Engineering an antibody Fv against a MaoC family acyl dehydratase

The target is an acyl dehydratase of the MaoC family. Its site is a surface of beta strands, bordered by loops and a short stretch of helix, where acidic side chains mingle with arginines and small polar residues.

Target sequence: MTTYFEDRSEGDTDRFGSYHVTEAEIVEFATTYDPQWFHTDPVRAESASIYGRLIASGWHTAAMTMRMLVDHRLRDAKALGALGVDDLRWPNPVFPGETLSVETEVVETRRSEGAPERGIVRTDVRTVDDTDETKLEMTPIVLYASREA

Starting antibody: VH: EVQLQESGPSLVKPSQTLSLTCSVTGDSNKNGGSSWIRKFPGNKLEYMGYIMKKGTTLYHPSLKSRISITRDTSKNQHYLQLSSVTTEDTATYYCANDRPFYWGEGTLVTVSA VL: DIVLTQSPATLSVTPGDSVSLSCRASQSIKNSLHWYQQKSHESPRLLIKYMSKLESGIPSRFSGSGSGTDFTLSINSVETEDFGMYFCQQQDEYPTTFGGGTKLEIK

A model of the two together, with the target as the first chain:
Amino acid sequence: MTTYFEDRSEGDTDRFGSYHVTEAEIVEFATTYDPQWFHTDPVRAESASIYGRLIASGWHTAAMTMRMLVDHRLRDAKALGALGVDDLRWPNPVFPGETLSVETEVVETRRSEGAPERGIVRTDVRTVDDTDETKLEMTPIVLYASREA
Amino acid sequence: EVQLQESGPSLVKPSQTLSLTCSVTGDSNKNGGSSWIRKFPGNKLEYMGYIMKKGTTLYHPSLKSRISITRDTSKNQHYLQLSSVTTEDTATYYCANDRPFYWGEGTLVTVSA
Amino acid sequence: DIVLTQSPATLSVTPGDSVSLSCRASQSIKNSLHWYQQKSHESPRLLIKYMSKLESGIPSRFSGSGSGTDFTLSINSVETEDFGMYFCQQQDEYPTTFGGGTKLEIK
């Protein structure tokens, strides 16, 4: 079902996804985009990192979060693009072998002034593991097409 | 170790509100109770809803007009209220963590005149 | 809602037999499938998370496999303590849903 601006209401909550994180993908992502040793070198991370293990780049956690948002909600949405992300945080690291899921709450909807064809939706996003430990928080600002254009 | 215990009346009359309490003891910091599930006669399970860490709720759509899940974090308790009950709400009610990987012992609630 | 269909409804076996229990989803749930055991007068006990991850404290005779829509719980050499109900659960989409269960009973 296609989701338009009018289908989002402040206070709407949701939960979805199961993203299994592997060591191989952590190294692959970080080798390309964030090649710090605690993201790319499992042996050195185990012996020398403050976490004692390889950890995913925070940007990789954001990418995995975005994949779940697309797969479960945005693929069938009339999202026109993002205007930004507020309050991005990485409270806890992501380790190999963890499984991630997403919880959301719509915190603001407003129609663009003078433009009945679109509106802005701000959504609180929390990415968690299977013990409910928060790995990422952010508030994307997404522009949606209106059904009434 | 986390322990979950349901409490409340075992008999409720039709049209009344079913009210249950979940008490959580032990290490509840990460795996405390936050959801309610019920098991109907015939072994059908229904995830009724849960309350997020920040206090907002997510309810099963079929129950959204009748259900309320709340909590008192100072007492390590969360509560289920289900209004306008009928005999079809007779079930064993469990509290659990949000997945729900870890379940309480369950309490049978019978709705009968 | 995602429907989970478990088969068979009842499976009668002798201790020492190896068995497989099936759970089929109405749409892909990737690997977001959990298995529970519930014995008489007990609450459900988690056996396997995310299709194949054995929960701590669960005997290695239990294993899970599958993909997408078709999932299997296997018990290698059933022991007398294994008789009871088995449920699958999906957590890919809200609301999370459960299968109707398979009763494993002594022949």
């Amino acid at each position: 079902m296609t989701t338009y601006f009018e289908d989002r209401s402040e206070g709407d909550t949701d939960r979805f996804g199961s993203y299994h994180v592997t060591e191989a993908e952590i190294v692959e992502f970080a080798t390309t985009y964030d090649p710090q040793w605690f993201h790319t070198d499992p042996v050195r991370a185990e012996s020398a990192s403050i976490y004692g293990r390889l950890i995913a780049s925070g940007w990789h956690t954001a990418a995995m979060t975005m994949r779940m948002l697309v797969d479960h909600r945005l693929r069938d949405a009339k999202a026109l693009g993002a205007l930004g992300v507020d309050d991005l945080r990485w409270p806890n690291p992501v380790f190999p072998g963890e499984t991630l899921s997403v919880e959301t709450e719509v915190v603001e909807t407003r129609r663009s002034e003078g433009a009945p064809e679109r509106g802005i939706v701000r959504t609180d996003v929390r990415t968690v593991d299977d013990t409910d430990e928060t790995k990422l928080e952010m508030t994307p600002i997404v522009l949606y097409a209106s059904r009434e254009a | 170790e986390v322990q979950l215990q349901e409490s409340g009346p075992s008999l409720v009359k039709p049209s009344q509100t079913l009210s249950l309490t979940c008490s959580v003891t032990g290490d509840s910091n990460k795996n405390g109770g936050s959801s309610w599930i019920r098991k109907f006669p015939g072994n059908k399970l229904e995830y009724m809803g849960y309350i997020m860490k920040k206090g907002t709720t997510l309810y099963h759509p079929s129950l959204k007009s009748r259900i309320s899940i709340t909590r008192d974090t100072s007492k390590n308790q969360h509560y289920l209220q289900l209004s306008s009950v009928t005999t079809e709400d007779t079930a064993t009610y469990y509290c659990a963590n949000d997945r729900p990987f870890y379940w309480g012992e369950g309490t049978l609630v019978t709705v009968s005149a | 809602d995602i429907v989970l269909t478990q088969s068979p409804a009842t499976l009668s076996v002798t201790p020492g037999d190896s068995v497989s229990l099936s759970c089929r989803a109405s749409q892909s749930i990737k690997n977001s499938l959990h298995w529970y055991q519930q014995k008489s007068h007990e609450s459900p006990r988690l056996l396997i998370k995310y299709m194949s991850k054995l929960e701590s404290g669960i005997p290695s005779r239990f294993s899970g496999s599958g993909s997408g829509t078709d999932f299997t719980l296997s018990i290698n050499s059933v022991e007398t303590e294994d008789f009871g109900m088995y449920f699958c659960q999906q957590q890919d989409e809200y609301p999370t849903t459960f299968g109707g269960g398979t009763k494993l009973e002594i022949k």

All structures and outcomes here are computed predictions, not measurements, and real binding may differ. Antibody residues are marked HC for the heavy chain or LC for the light chain, and unmarked residues belong to the target. Numbering runs sequentially along each chain, without an antibody numbering scheme.

The first variant combines HC Y50H with LC E93S, and the predicted effect on binding, judged against the starting design, is a large reduction. In CDR-H2, HC Tyr50 lies against target Arg15 and hydrogen bonds to Glu103. In CDR-L3, LC Glu93 hydrogen bonds to His72 and forms a salt bridge with Arg73. The shorter replacements may not reach these partners, but the variant cannot be placed reliably on the target, and neither swap can be singled out.

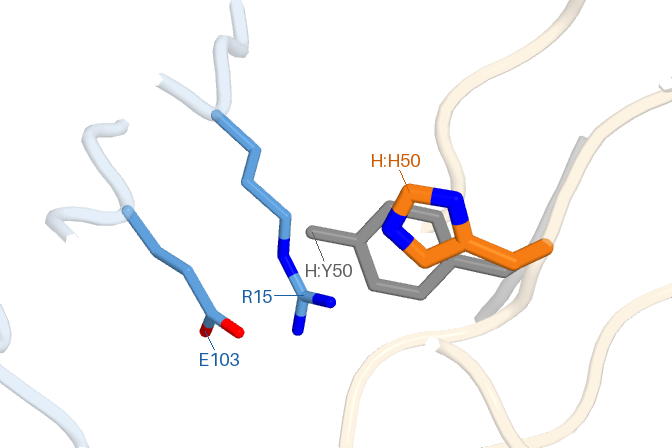
HC Y50H, with the old side chain in gray, the new one in orange, and target Arg15 and Glu103 in blue. Dashes in these pictures mark polar contacts in a single prediction; some don't hold up in repeat predictions, and the text doesn't count them.

In the presence of LC K30T and LC K53L, modelled binding appears greatly diminished. LC Lys30 in CDR-L1 only grazes Asp71 and His72, while LC Lys53 in CDR-L2 hydrogen bonds to His20, Thr99 and the Gly97 backbone. No dependable complex emerges after the swaps. Removing two positive charges opposite an acidic target may contribute.

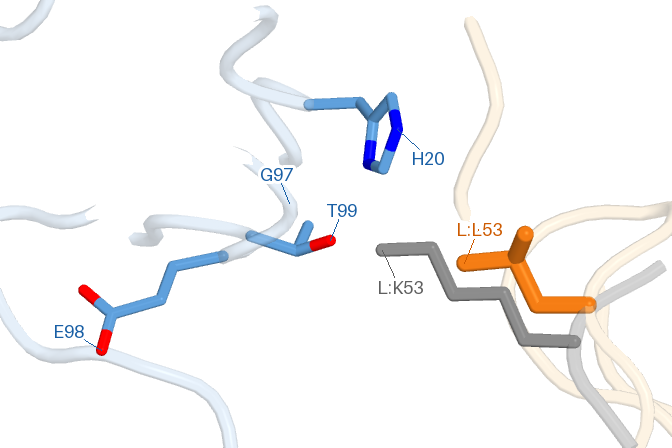
LC K53L beside target His20, Gly97, Glu98 and Thr99.

Engineered into the starting design, LC N31D and LC Y50F are predicted to loosen binding severely. LC Asn31 in CDR-L1 hydrogen bonds to Ser18, and LC Tyr50 in CDR-L2 rests on Ser18, Thr99 and Asp130. The pair adds a negative charge and removes a hydroxyl at a polar, acidic patch. Either could be unfavorable, but the variant's position is too uncertain to tell.

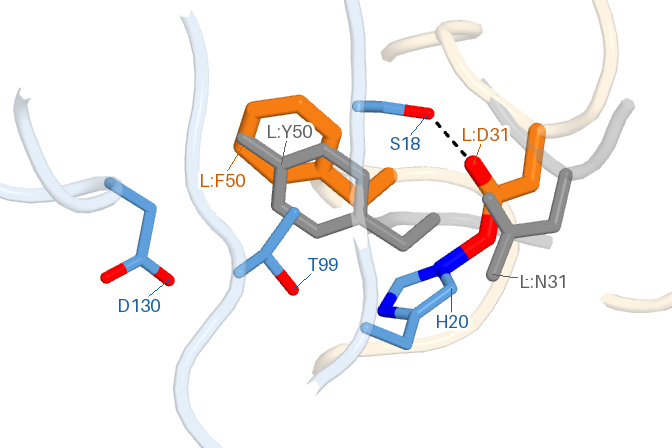
LC Y50F and LC N31D with target Ser18, His20, Thr99 and Asp130.

In the variant carrying LC S32A and LC Y94F, predicted recognition of the target is much improved over the starting design. LC position 32 in CDR-L1 brushes Ser18 both before and after. In CDR-L3, LC Tyr94 hardly meets Asp14 and Arg15, whereas LC Phe94 forms a main-chain hydrogen bond with the Arg15 backbone. Elsewhere, HC Asp98 loses its packing against Arg15. Since the new bond does not involve the ring, the swaps may help by letting the loop settle differently. Both are carried forward.

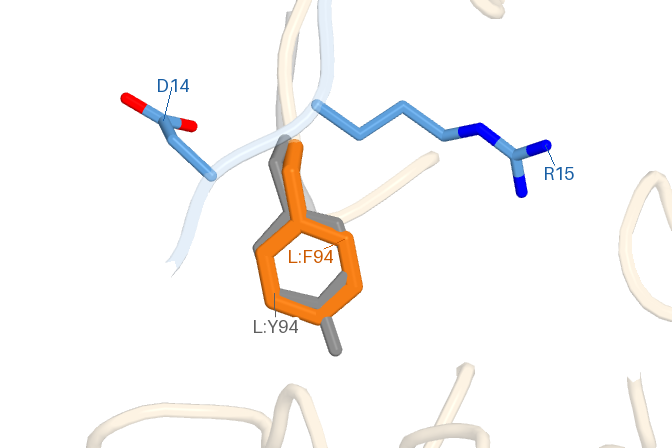
LC Y94F next to target Asp14 and Arg15.

The computed affinity conferred by HC D98S with LC D92Y exceeds that of the best design so far. HC Asp98 in CDR-H3 forms a salt bridge with Arg15 but sits near the like charges of Glu103 and Asp132. Serine hydrogen bonds to both Arg15 and Asp132, plausibly relieving repulsion while still serving as a polar partner. In CDR-L3, LC Tyr92 gives up the aspartate's hydrogen bond to His72, but still lies against that residue and keeps the backbone bond to Gly17. HC Thr56 also gains contacts with Thr13 and Glu105. Both swaps are kept, though their separate contributions are unknown.

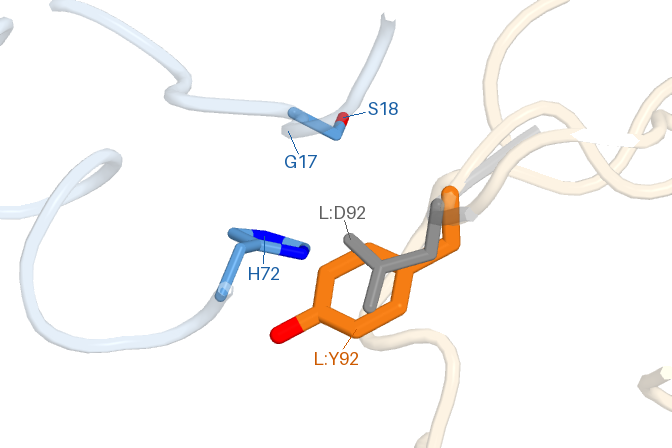
LC D92Y with target Gly17, Ser18 and His72.

With LC K53G, predicted binding is essentially unaffected. In the best design so far, this lysine bonds only to the Gly97 backbone, and glycine makes no lasting contact. That bond therefore seems dispensable, but the swap offers no clear gain and the lysine stays.

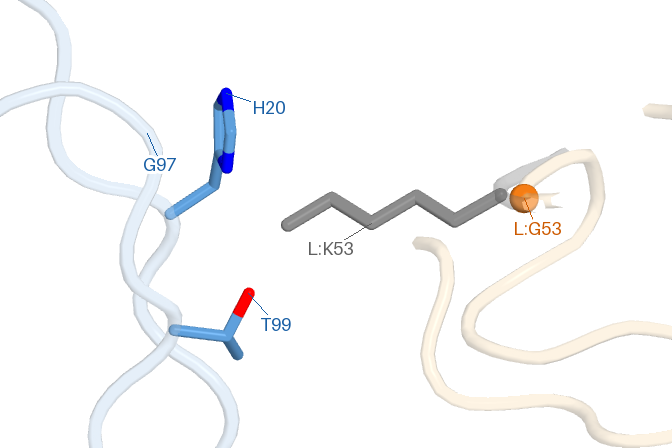
LC K53G near target His20, Gly97 and Thr99.

The expected effect of HC T56P with HC L58V, judged against the best design so far, is a large reduction in binding. In CDR-H2, HC Thr56 touches Thr13 and hydrogen bonds to Glu105, while HC Leu58 lies across Thr13, Asp14 and Arg15. Neither replacement holds a contact, and the antibody docks differently. Proline lacks the hydroxyl and constrains the backbone, and valine has less reach than leucine, so either may unseat the loop.

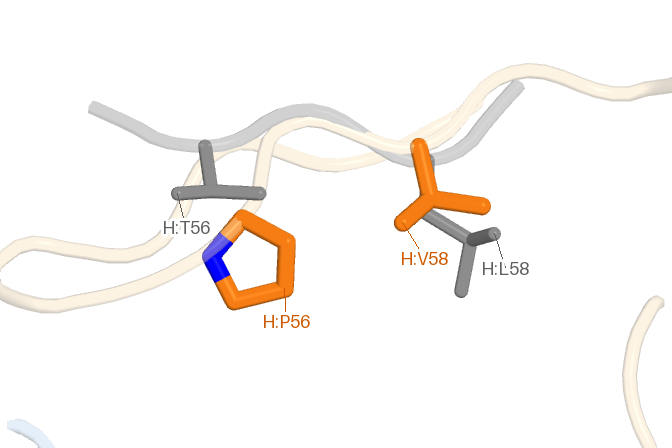
HC L58V and HC T56P, with the earlier binder superimposed on the variant.

In the presence of HC G32S, modelled binding appears sharply diminished. The CDR-H1 glycine only skims Asp132, and serine finds no stable partner. The antibody shifts, and HC Thr56 loses its contact with Thr13 and its bond to Glu105. The local contacts do not explain so large an effect.

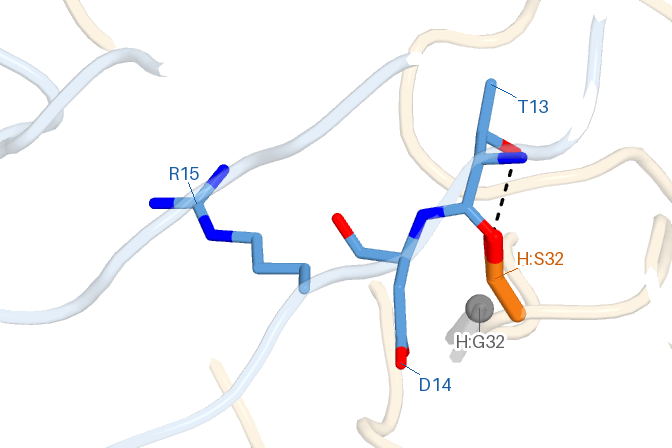
HC G32S, with the earlier binder superimposed on the variant and target Thr13, Asp14 and Arg15 drawn.

Built into the best design so far, HC Y50W and HC R99L are predicted to loosen binding greatly. Tryptophan still covers Arg15 and Glu103 but loses the hydrogen bond to Glu103. HC Arg99 in CDR-H3 bonds to Ser101 and the Asp129 backbone, leans on Asp130 and forms a salt bridge with Asp132; leucine keeps only the Asp130 contact. Packing by HC Met52, HC Thr56 and HC Leu58 also thins. Together, the swaps probably leave polar target groups without suitable partners.

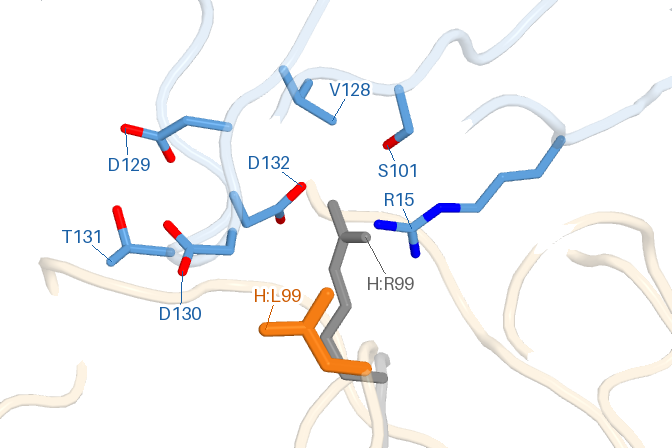
HC R99L with target Arg15, Ser101 and the stretch from Val128 to Asp132.

In the variant with HC Y50E and LC A32Y, computed recognition is far poorer than in the best design so far. No trustworthy arrangement is found, so any explanation is tentative. Glutamate would put a negative charge beside Glu103, the tyrosine's hydrogen bonding partner, and a large ring may not fit where LC Ala32 just reaches Ser18.

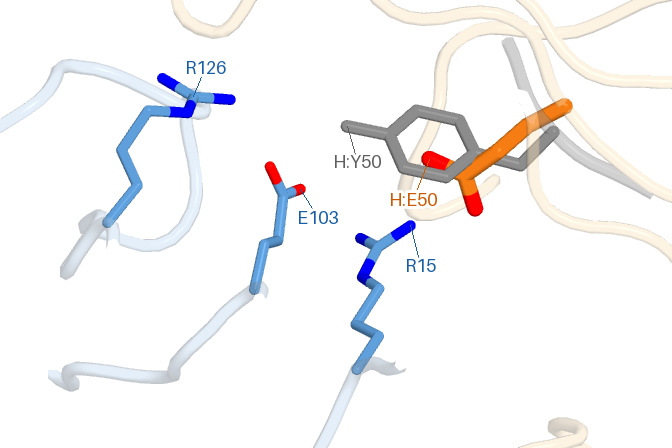
HC Y50E overlaid on the earlier complex, with target Arg15, Glu103 and Arg126.

The predicted affinity conferred by HC G32D with HC R99K roughly equals that of the best design so far. Lysine retains the arginine's contacts with Asp129, Asp130 and Asp132, losing the Ser101 bond but also the close approach to positive Arg15. Arg15 in turn exchanges a hydrogen bond with HC Ser98 for one with LC Thr96. Conserving the positive charge seems sufficient here. HC Asp32, like glycine, only skims Asp132, so the earlier serine result cannot mean that glycine is always required. Neither swap is kept.

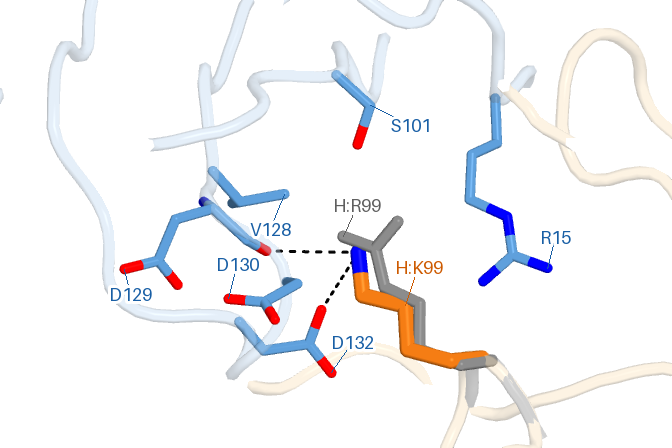
HC R99K among target Arg15, Ser101, Asp129, Asp130 and Asp132.

With HC L58E and HC S98F, predicted binding suffers badly. The antibody has no well-defined placement, and the two effects cannot be separated. Glutamate brings a like charge to the leucine's place against Asp14, while phenylalanine puts a bulky nonpolar ring where serine bonds to Arg15 and Asp132.

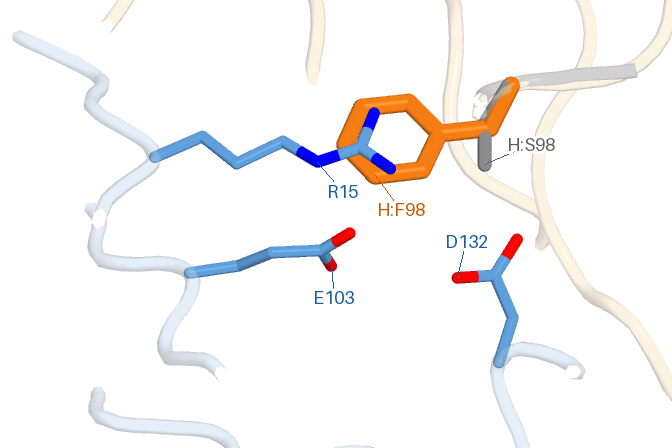
HC S98F overlaid on the earlier complex, with target Arg15, Glu103 and Asp132.

The modelled effect of HC Y50Q with LC Y50H on binding, judged against the best design so far, is about neutral. Glutamine loses the Glu103 contacts and scarcely reaches Arg15, whereas histidine stays against Thr99 and Asp130 and adds a hydrogen bond to Asp130. HC Thr56 loses its Thr13 contact and Glu105 bond, but HC Gly33, HC Lys54 and HC Phe101 gain contacts with Asp132, Arg126 and Asp130, respectively. Gains may offset losses, and both tyrosines stay.

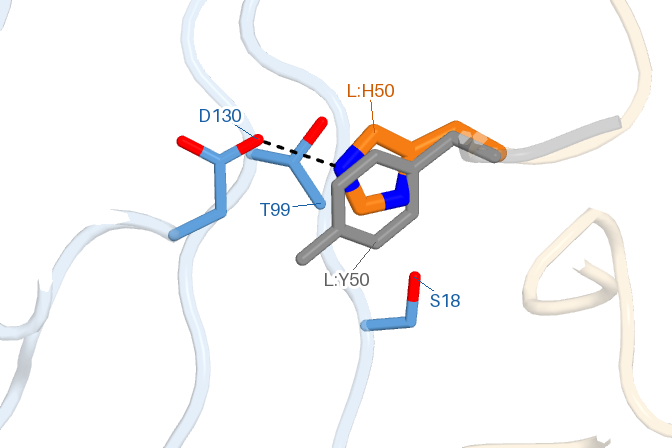
LC Y50H beside target Ser18, Thr99 and Asp130.

In the presence of HC T56S, predicted binding appears enhanced. Serine keeps the hydrogen bond to Glu105 but gives up threonine's packing against Thr13 and Glu105. HC Lys54 now rests on Glu105 and the HC Asn31 backbone bonds to Arg126, although HC Arg99 no longer leans on Asp130. Removing a methyl group while keeping the hydroxyl may let the neighboring loops seat better. The swap is kept.

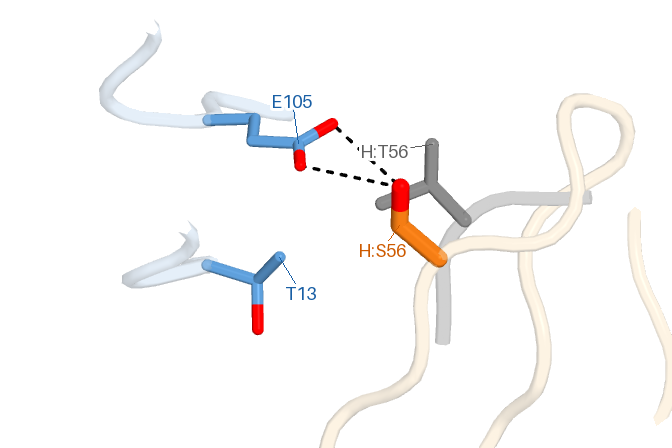
HC T56S with target Thr13 and Glu105.

The best design overall carries HC T56S, HC D98S, LC S32A, LC D92Y and LC Y94F. Its interface is confidently modelled, and it is predicted to bind far better than the start.

Final antibody: VH: EVQLQESGPSLVKPSQTLSLTCSVTGDSNKNGGSSWIRKFPGNKLEYMGYIMKKGSTLYHPSLKSRISITRDTSKNQHYLQLSSVTTEDTATYYCANSRPFYWGEGTLVTVSA VL: DIVLTQSPATLSVTPGDSVSLSCRASQSIKNALHWYQQKSHESPRLLIKYMSKLESGIPSRFSGSGSGTDFTLSINSVETEDFGMYFCQQQYEFPTTFGGGTKLEIK

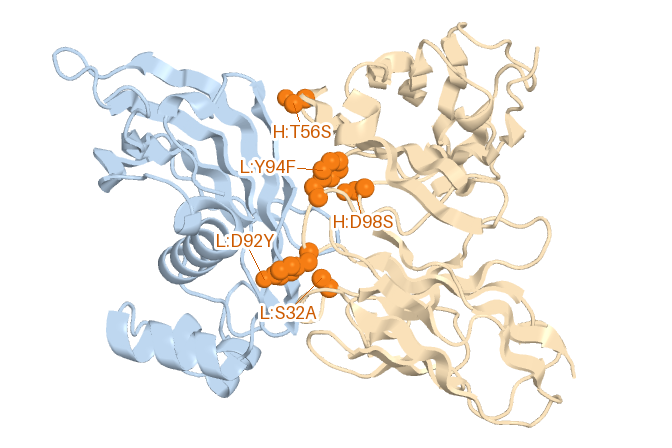
The whole final complex, with the target in pale blue, the binder in pale orange, and side chains that differ from the start as orange spheres.

Against this target, the predictions favor a binder that grips the segment from Thr13 to Gly17 through backbone hydrogen bonds from HC Thr57, LC Tyr92 and LC Phe94, with nonpolar HC Met52 and HC Leu58 alongside. They favor small hydroxyl side chains at HC positions 56 and 98, although only HC T56S shows its benefit in isolation. Around this core, charges are matched: arginine or lysine at HC position 99 meets Asp132, HC Lys54 meets Glu105 and Asp124, LC Lys49 meets Asp130, LC Lys30 meets Asp71, and LC Glu93 meets Arg73. There is some latitude at LC position 53, which accepts glycine, and at the two positions 50, which accept HC glutamine and LC histidine together.

The predictions disfavor serine at HC position 32. On the weaker evidence of paired swaps, they also argue against placing acids beside the target's acids, stripping away matched charges, putting large rings at HC position 98 or LC position 32, and introducing proline or shortening the leucine in CDR-H2.